# A minibinder at the aromatic pocket of a NIPSNAP protein

The starting design was an 87-residue helical minibinder, set against a NIPSNAP domain-containing protein from Acidimicrobiia.

Target sequence: MSHLYEFRDYHFNGDFDAYKEWWKEGLAVLGARMDVLGVWFDCGIPARISGADPMPLPHGSANVTWVIRWDDLAQRDQTWEALQDNEEWIACAERHPGFEGYQHMSVRFLEQL

Starting binder: GVAKLKERLQSIKDFLRRKLEENGGEVILTPAEMKETQDQLKEIIAEARKYADSDEAKDILSQARKLAAVLAFPDSDSLKSFLERYQ

Backbone model:
């Protein structure tokens, strides 16, 4: 059965250490409700780009990527909708280190080969 | 009072609706706009808690907290759904 994959790519330039720490709680809360395959953070190795750079400096490529596996778009939409009423998620979000840190955010929906 | 808090929350919702409409259904806010929205929501949440016995203040608190959670990981569909539910 084919799955839907949601790739979320962010560039966060606020307090990155605080953001990574917050993500430990975020991953626990979200991972209980979603099939989160991973969360990855920039490790300081410069990106290597061939051809035209679609996200040139100063904003740069994403420095956080996380991936969620879904049965389909309906499951994905229903789960995100239900999170709006989830007290654990709401409280977790209140501890977020600051929305102004996000320079760009993108969401892609992909199929596995 | 509580009526002023309701007006402030409505102002944020109206602002976000306008941004969605202006951007073809996508939530596109500058870092400054995101900070201002976050700061206003934090103030509304803190002030609404002072009126804990008011059902209206409890509703304002609930909406503001949910909206802040939606904005933690902005998603145009989630924001649109919130704004339709809490017009």
């Amino acid at each position: 059965m084919s799955h839907l994959y949601e790739f979320r790519d962010y560039h966060f330039n606020g307090d990155f250490d605080a953001y990574k720490e917050w993500w430990k709680e975020g991953l626990a809360v979200l991972g209980a409700r979603m099939d989160v395959l991973g969360v990855w953070f920039d490790c300081g190795i410069p990106a290597r780009i061939s051809g035209a750079d679609p996200m040139p400096l100063p904003h740069g490529s994403a420095n956080v990527t996380w991936v969620i596996r879904w049965d389909d778009l309906a499951q994905r939409d229903q789960t995100w909708e239900a999170l709006q009423d989830n007290e654990e998620w709401i409280a977790c979000a209140e501890r977020h280190p600051g929305f102004e840190g996000y320079q760009h955010m993108s969401v892609r929906f992909l199929e596995q080969l | 009072g509580v009526a002023k808090l309701k007006e402030r929350l409505q102002s944020i919702k109206d602002f976000l609706r306008r941004k969605l409409e202006e951007n073809g259904g996508e939530v596109i806010l500058t870092p400054a706009e995101m900070k201002e929205t976050q700061d206003q929501l934090k103030e509304i949440i803190a002030e609404a808690r002072k009126y804990a016995d008011s059902d209206e203040a409890k509703d304002i608190l609930s909406q503001a907290r949910k909206l802040a959670a939606v904005l933690a990981f902005p998603d145009s569909d989630s924001l649109k759904s919130f704004l339709e539910r809490y017009q």

All structures were computed, and every verdict on binding came from evaluating those models, without experiment.

The binder's helix 2 lay against the target's F99 and E100. Helix 3 crossed the target helix bearing I90 and A93, forming salt bridges with nearby acidic residues. The following loop reached into an aromatic pocket, and helix 4 added polar contacts alongside it. Each step altered the current lead, the best design up to that point. Below, mutated residues are the binder's, and their contact partners are the target's.

## The pocket and its rim

The first step, F73V, changed a loop residue that rested among Y10, W22, W23, L30, W66 and W89. With valine there, the complex was predicted to form more readily, and the variant became the current lead. V73 kept all four tryptophan contacts, added W80 and made a backbone hydrogen bond to R8. The smaller side chain probably let the loop settle more comfortably into the pocket.

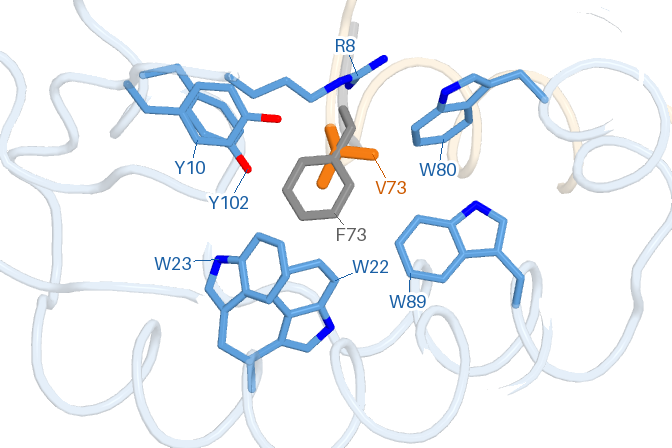
F73V near target R8, W22, W23, W80 and W89, with the old side chain gray, the new one orange and target residues blue. Dashes in these pictures mark polar contacts in a single prediction; the text counts only contacts that most of the models share.

Q38K replaced a helix 2 glutamine that lay against G98 and F99 and hydrogen-bonded to the F99 backbone. It seemed to diminish predicted affinity sharply and was dropped. Lysine gained a salt bridge with E100 but lost the hydrogen bond, while the binder's V73 left W22 and W23. An exposed ion pair was apparently poor compensation.

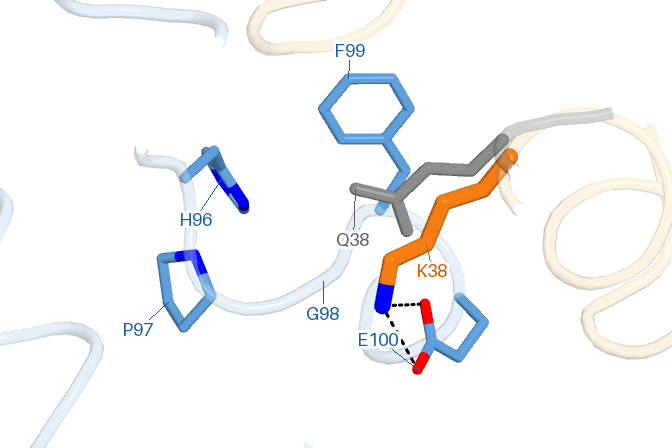
Q38K beside target G98, F99 and E100.

A69N+A72L enlarged two alanines in helix 3. A69 touched I90, while A72 touched A93, H96 and F99 and made backbone hydrogen bonds to H96 and Y102. In the models, this variant bound far less strongly than the current lead. N69 hydrogen-bonded to W89, but L72 lost both backbone bonds. Added bulk may have displaced the helix, though neither mutation could be blamed individually.

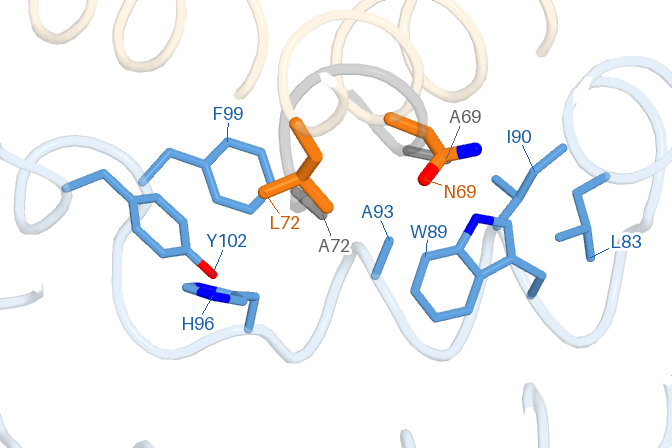
A69N+A72L among target W89, I90, A93, H96, F99 and Y102.

K66E+P74D put acids in place of a helix 3 lysine paired with D85 and a loop proline resting on Y102 and M105. It yielded a binder expected to grip much less firmly. No reliable bound arrangement emerged, so the contacts offered no explanation. Repulsion from D85 and a floppier loop were both plausible.

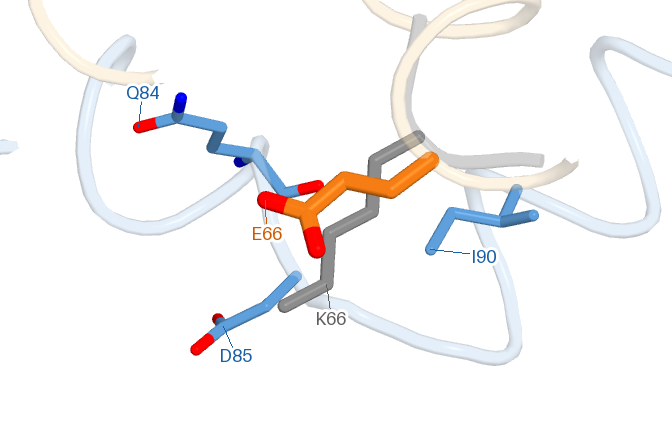
K66E near target Q84, D85 and I90.

M34K+A72I changed a helix 2 methionine touching F99, together with the alanine nestled against A93, H96 and F99. The prediction: essentially no change in binding, and no new lead. K34 hydrogen-bonded to the Y102 backbone, while I72 reached W22 and W89 but lacked alanine's backbone bonds. Gains and losses may have cancelled.

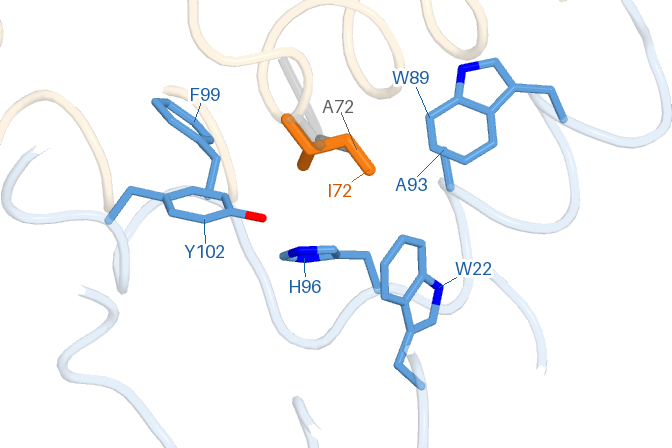
A72I among target W22, W89, A93, H96, F99 and Y102.

## The loop and its flanking helices

D75K reversed the charge of a loop residue that touched V107 and formed salt bridges with R8 and R76. Following this mutation, predicted binding was reduced. K75 contacted only M105, and the binder's A72 and V73 each lost a backbone hydrogen bond. A positive charge beside two arginines probably unsettled the loop.

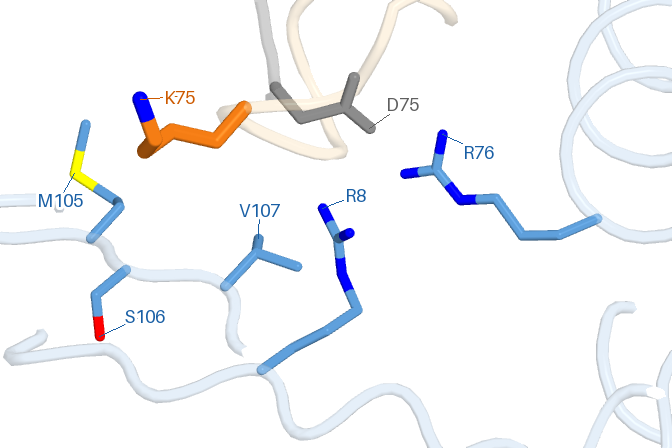
D75K near target R8, R76, M105 and V107.

L71A+S78Q trimmed a helix 3 leucine touching F99 and lengthened a helix 4 serine whose backbone bonded to Q84. With both in place, the complex was expected to form less readily. Q78 added contact with W80 and another hydrogen bond to Q84. A71 still touched F99, but the binder's A72 no longer did. Thinner cover over that ring may have outweighed the gains.

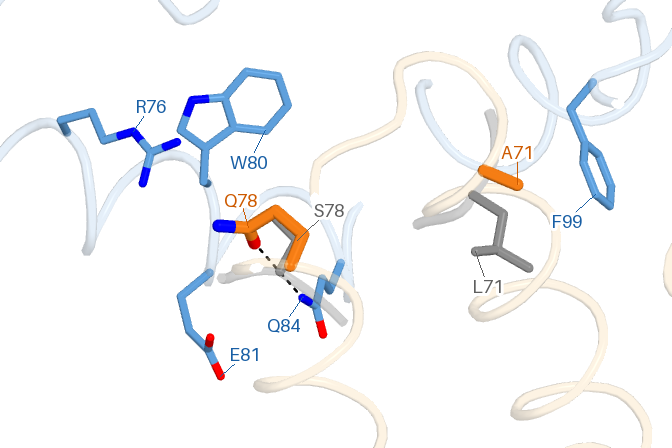
L71A+S78Q with target W80, Q84 and F99.

R65Y+D75Y replaced two charged residues. R65, in helix 3, touched I90 and paired with E87 and E94, while D75 paired with R8 and R76. The combination seemed to diminish computed affinity severely, and the models gave no trustworthy pose. Lost charge pairing or the bulk of two rings could have been responsible.

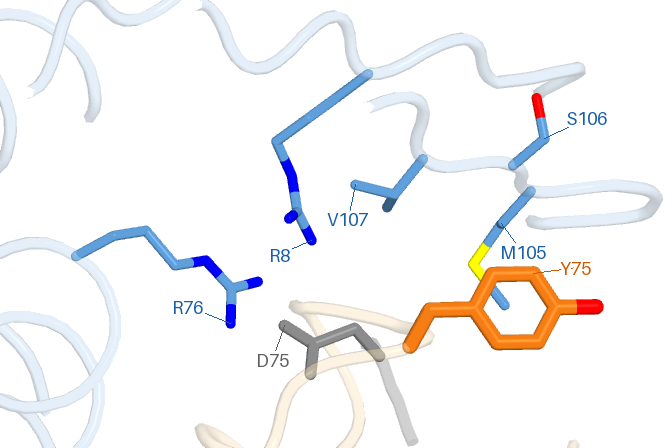
D75Y near target R8, R76, M105 and V107.

A72Q altered only the alanine that touched A93, H96 and F99 and bonded through its backbone to H96 and Y102. The variant was predicted to bind far less strongly than the current lead, still the F73V design. Glutamine hydrogen-bonded to the A93 backbone, but both original bonds vanished, and the binder's Q38 and L71 lost their holds on F99. A long polar side chain apparently fitted this snug site poorly.

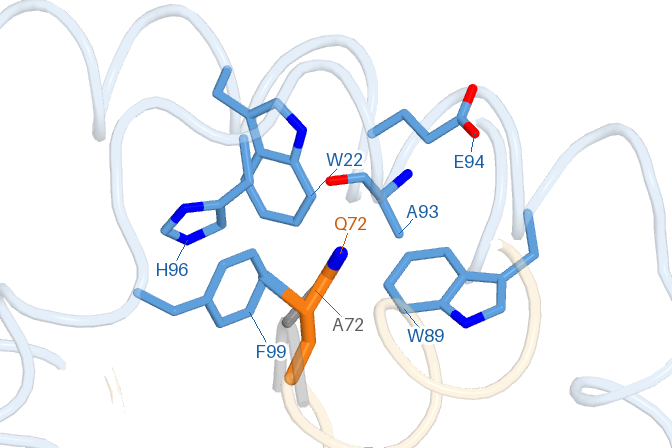
A72Q among target W22, W89, A93, H96 and F99.

## Nonpolar surfaces across the interface

M34F put a ring in place of the methionine touching F99. It yielded a binder modelled to grip more firmly, which became the current lead. F34 spanned F99 and M105, and the binder's P74 gained a backbone hydrogen bond to R8. The broad, rigid ring probably covered this nonpolar patch more completely.

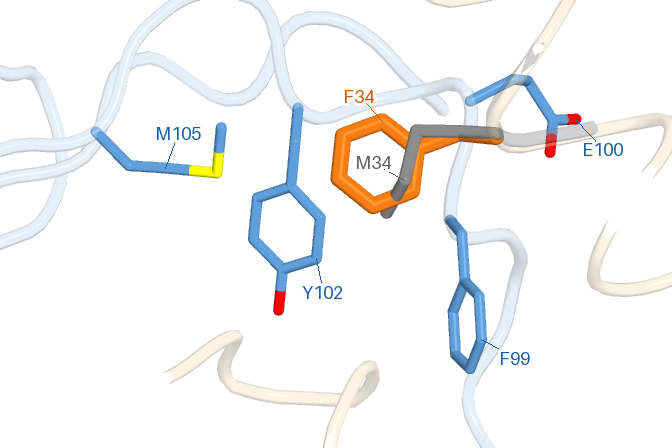
M34F beside target F99, Y102 and M105.

V73L enlarged the valine that touched W22, W23, W66, W80 and W89 and bonded to R8. The computed result: about the same binding, so valine stayed. Leucine gained Y10 while giving up W80 and the backbone bond. The pocket seemed to accept either aliphatic residue, which suggested that this bond alone did not explain valine's advantage over phenylalanine.

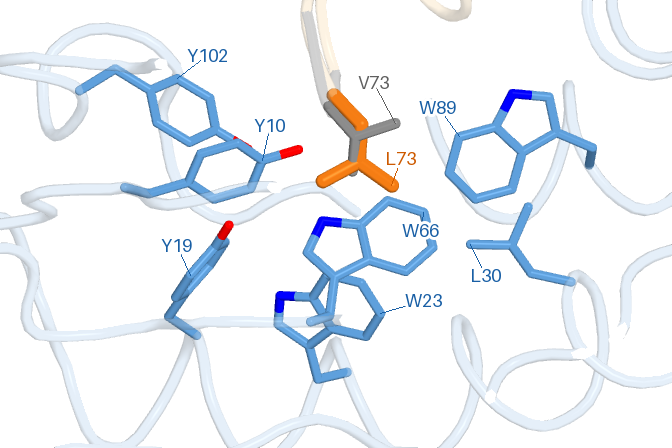
V73L among target Y10, W23, L30, W66 and W89.

I45L changed a helix 2 residue that only grazed E94. Following the swap, predicted binding was reduced, and isoleucine was retained. Leucine remained just as marginal, although the binder's D75 lost W80 and its R85 lost a salt bridge with E81. The local contacts did not explain the decline.

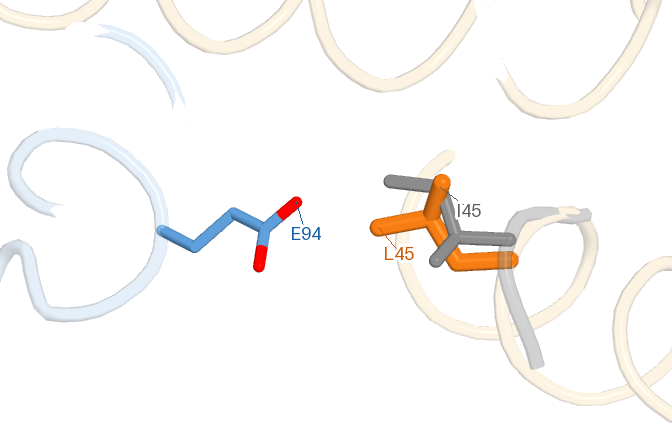
I45L near target E94.

A68V+A69G changed adjacent helix 3 alanines, the first brushing F99 and the second resting on I90. With this pair, the complex was predicted to form more readily, and both mutations were carried forward. V68 lay against A93 and E94, and the G69 backbone hydrogen-bonded to W89. The binder's A72 also reached W89, and its V73 reached Y10. Valine may have filled a gap while glycine allowed a closer approach, but neither was tested alone.

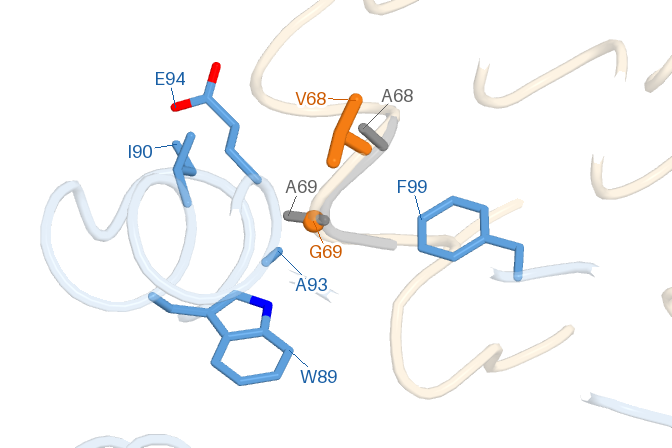
A68V+A69G beside target W89, I90, A93, E94 and F99.

## Polar edges and the end of helix 3

P31H+K42R altered helix 2, where P31 touched E100 and K42 had no lasting partner. It seemed to leave predicted affinity intact and was not adopted. H31 hydrogen-bonded to Q103 and the E100 backbone, and R42 to the backbones of E94 and H96. These peripheral bonds perhaps did little more than replace bonds to water.

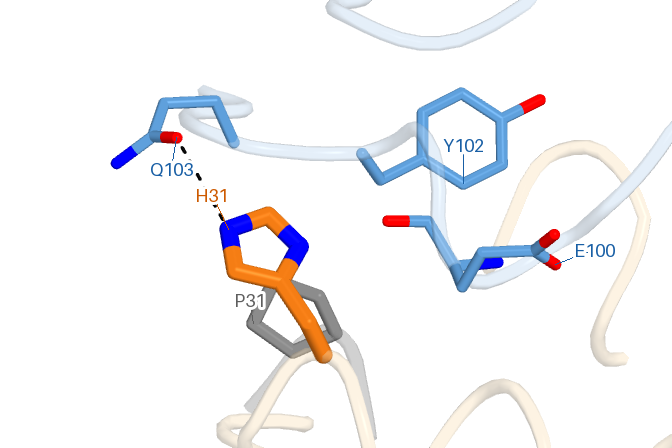
P31H beside target E100, Y102 and Q103.

D75Q neutralized the aspartate that touched W80 and paired with R8 and R76, but also lay near the acidic E6. The variant was expected to bind about as strongly as the current lead, which kept its place. Q75 touched V107 and made no salt bridges. Relief from E6 may have offset their loss, suggesting that lysine's earlier penalty involved more than the missing acid.

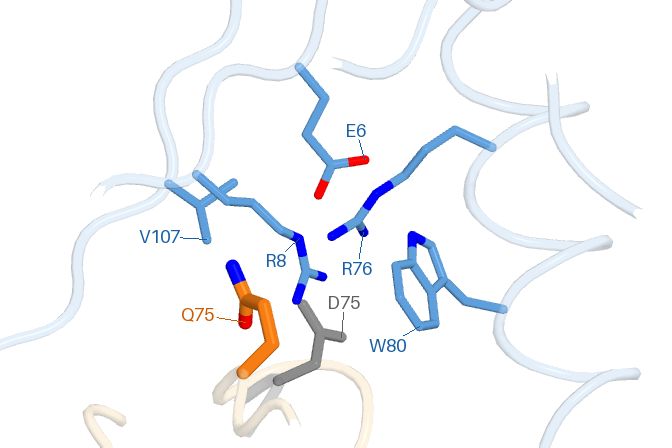
D75Q near target E6, R8, R76, W80 and V107.

I45R+A72M changed the isoleucine grazing E94 and the alanine now enclosed by W22, W89, A93 and F99, with backbone bonds to H96 and Y102. It yielded a binder predicted to grip far less firmly, and was discarded. R45 paired with E94, but M72 lay against Y10, F99, Y102 and M105 and traded alanine's backbone bonds for one to R8. The binder's G69 also lost its bond to W89. Methionine may have forced a different seating, although arginine's share was unresolved.

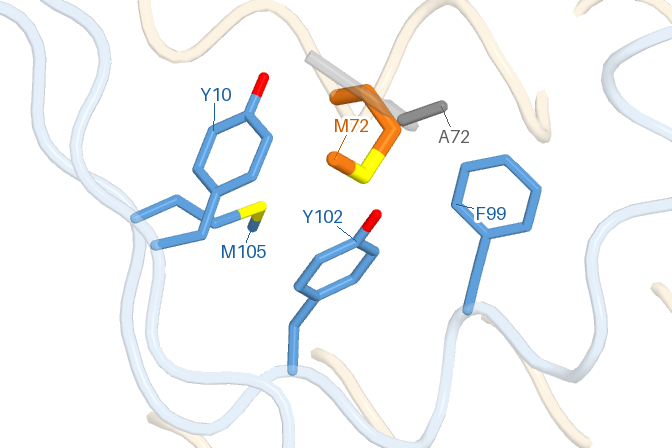
A72M near target Y10, F99, Y102 and M105, with the old binder overlaid on the new pose.

## The assembled interface

The best design carried M34F+A68V+A69G+F73V. Its interface was modelled with confidence, and its predicted binding was far better than that of the start.

Final binder: GVAKLKERLQSIKDFLRRKLEENGGEVILTPAEFKETQDQLKEIIAEARKYADSDEAKDILSQARKLVGVLAVPDSDSLKSFLERYQ

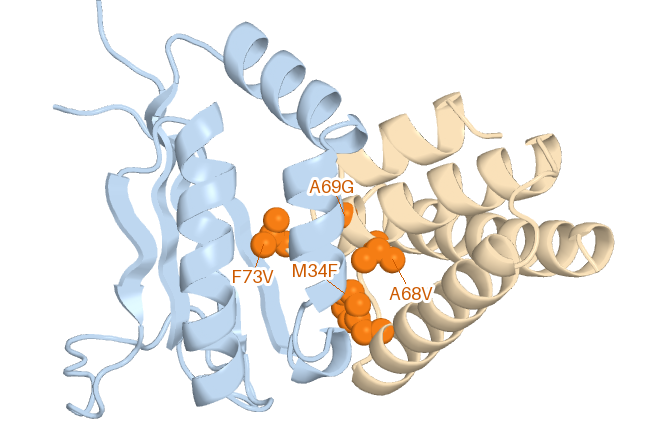
The final complex, with the target pale blue, the binder pale orange and the side chains that differ from the start as orange spheres.

The predictions favored a closely seated binder with valine or leucine at position 73 in the target's tryptophan pocket and alanine at 72 on its rim. The target's F99 was best served by phenylalanine at binder position 34, glutamine at 38 and leucine at 71. Valine at 68 with glycine at 69 suited the target helix bearing W89 and A93. The binder's R65 and K66 complemented the target's acids, though their value was never isolated, and position 75 accepted aspartate or glutamine.

The models argued against lysine at binder positions 38 and 75, leucine at 45, and long side chains at 72, where only isoleucine, paired with M34K, was tolerated. Extra polar contacts at the edges brought no predicted gain, and added salt bridges did not rescue designs whose central contacts had slipped.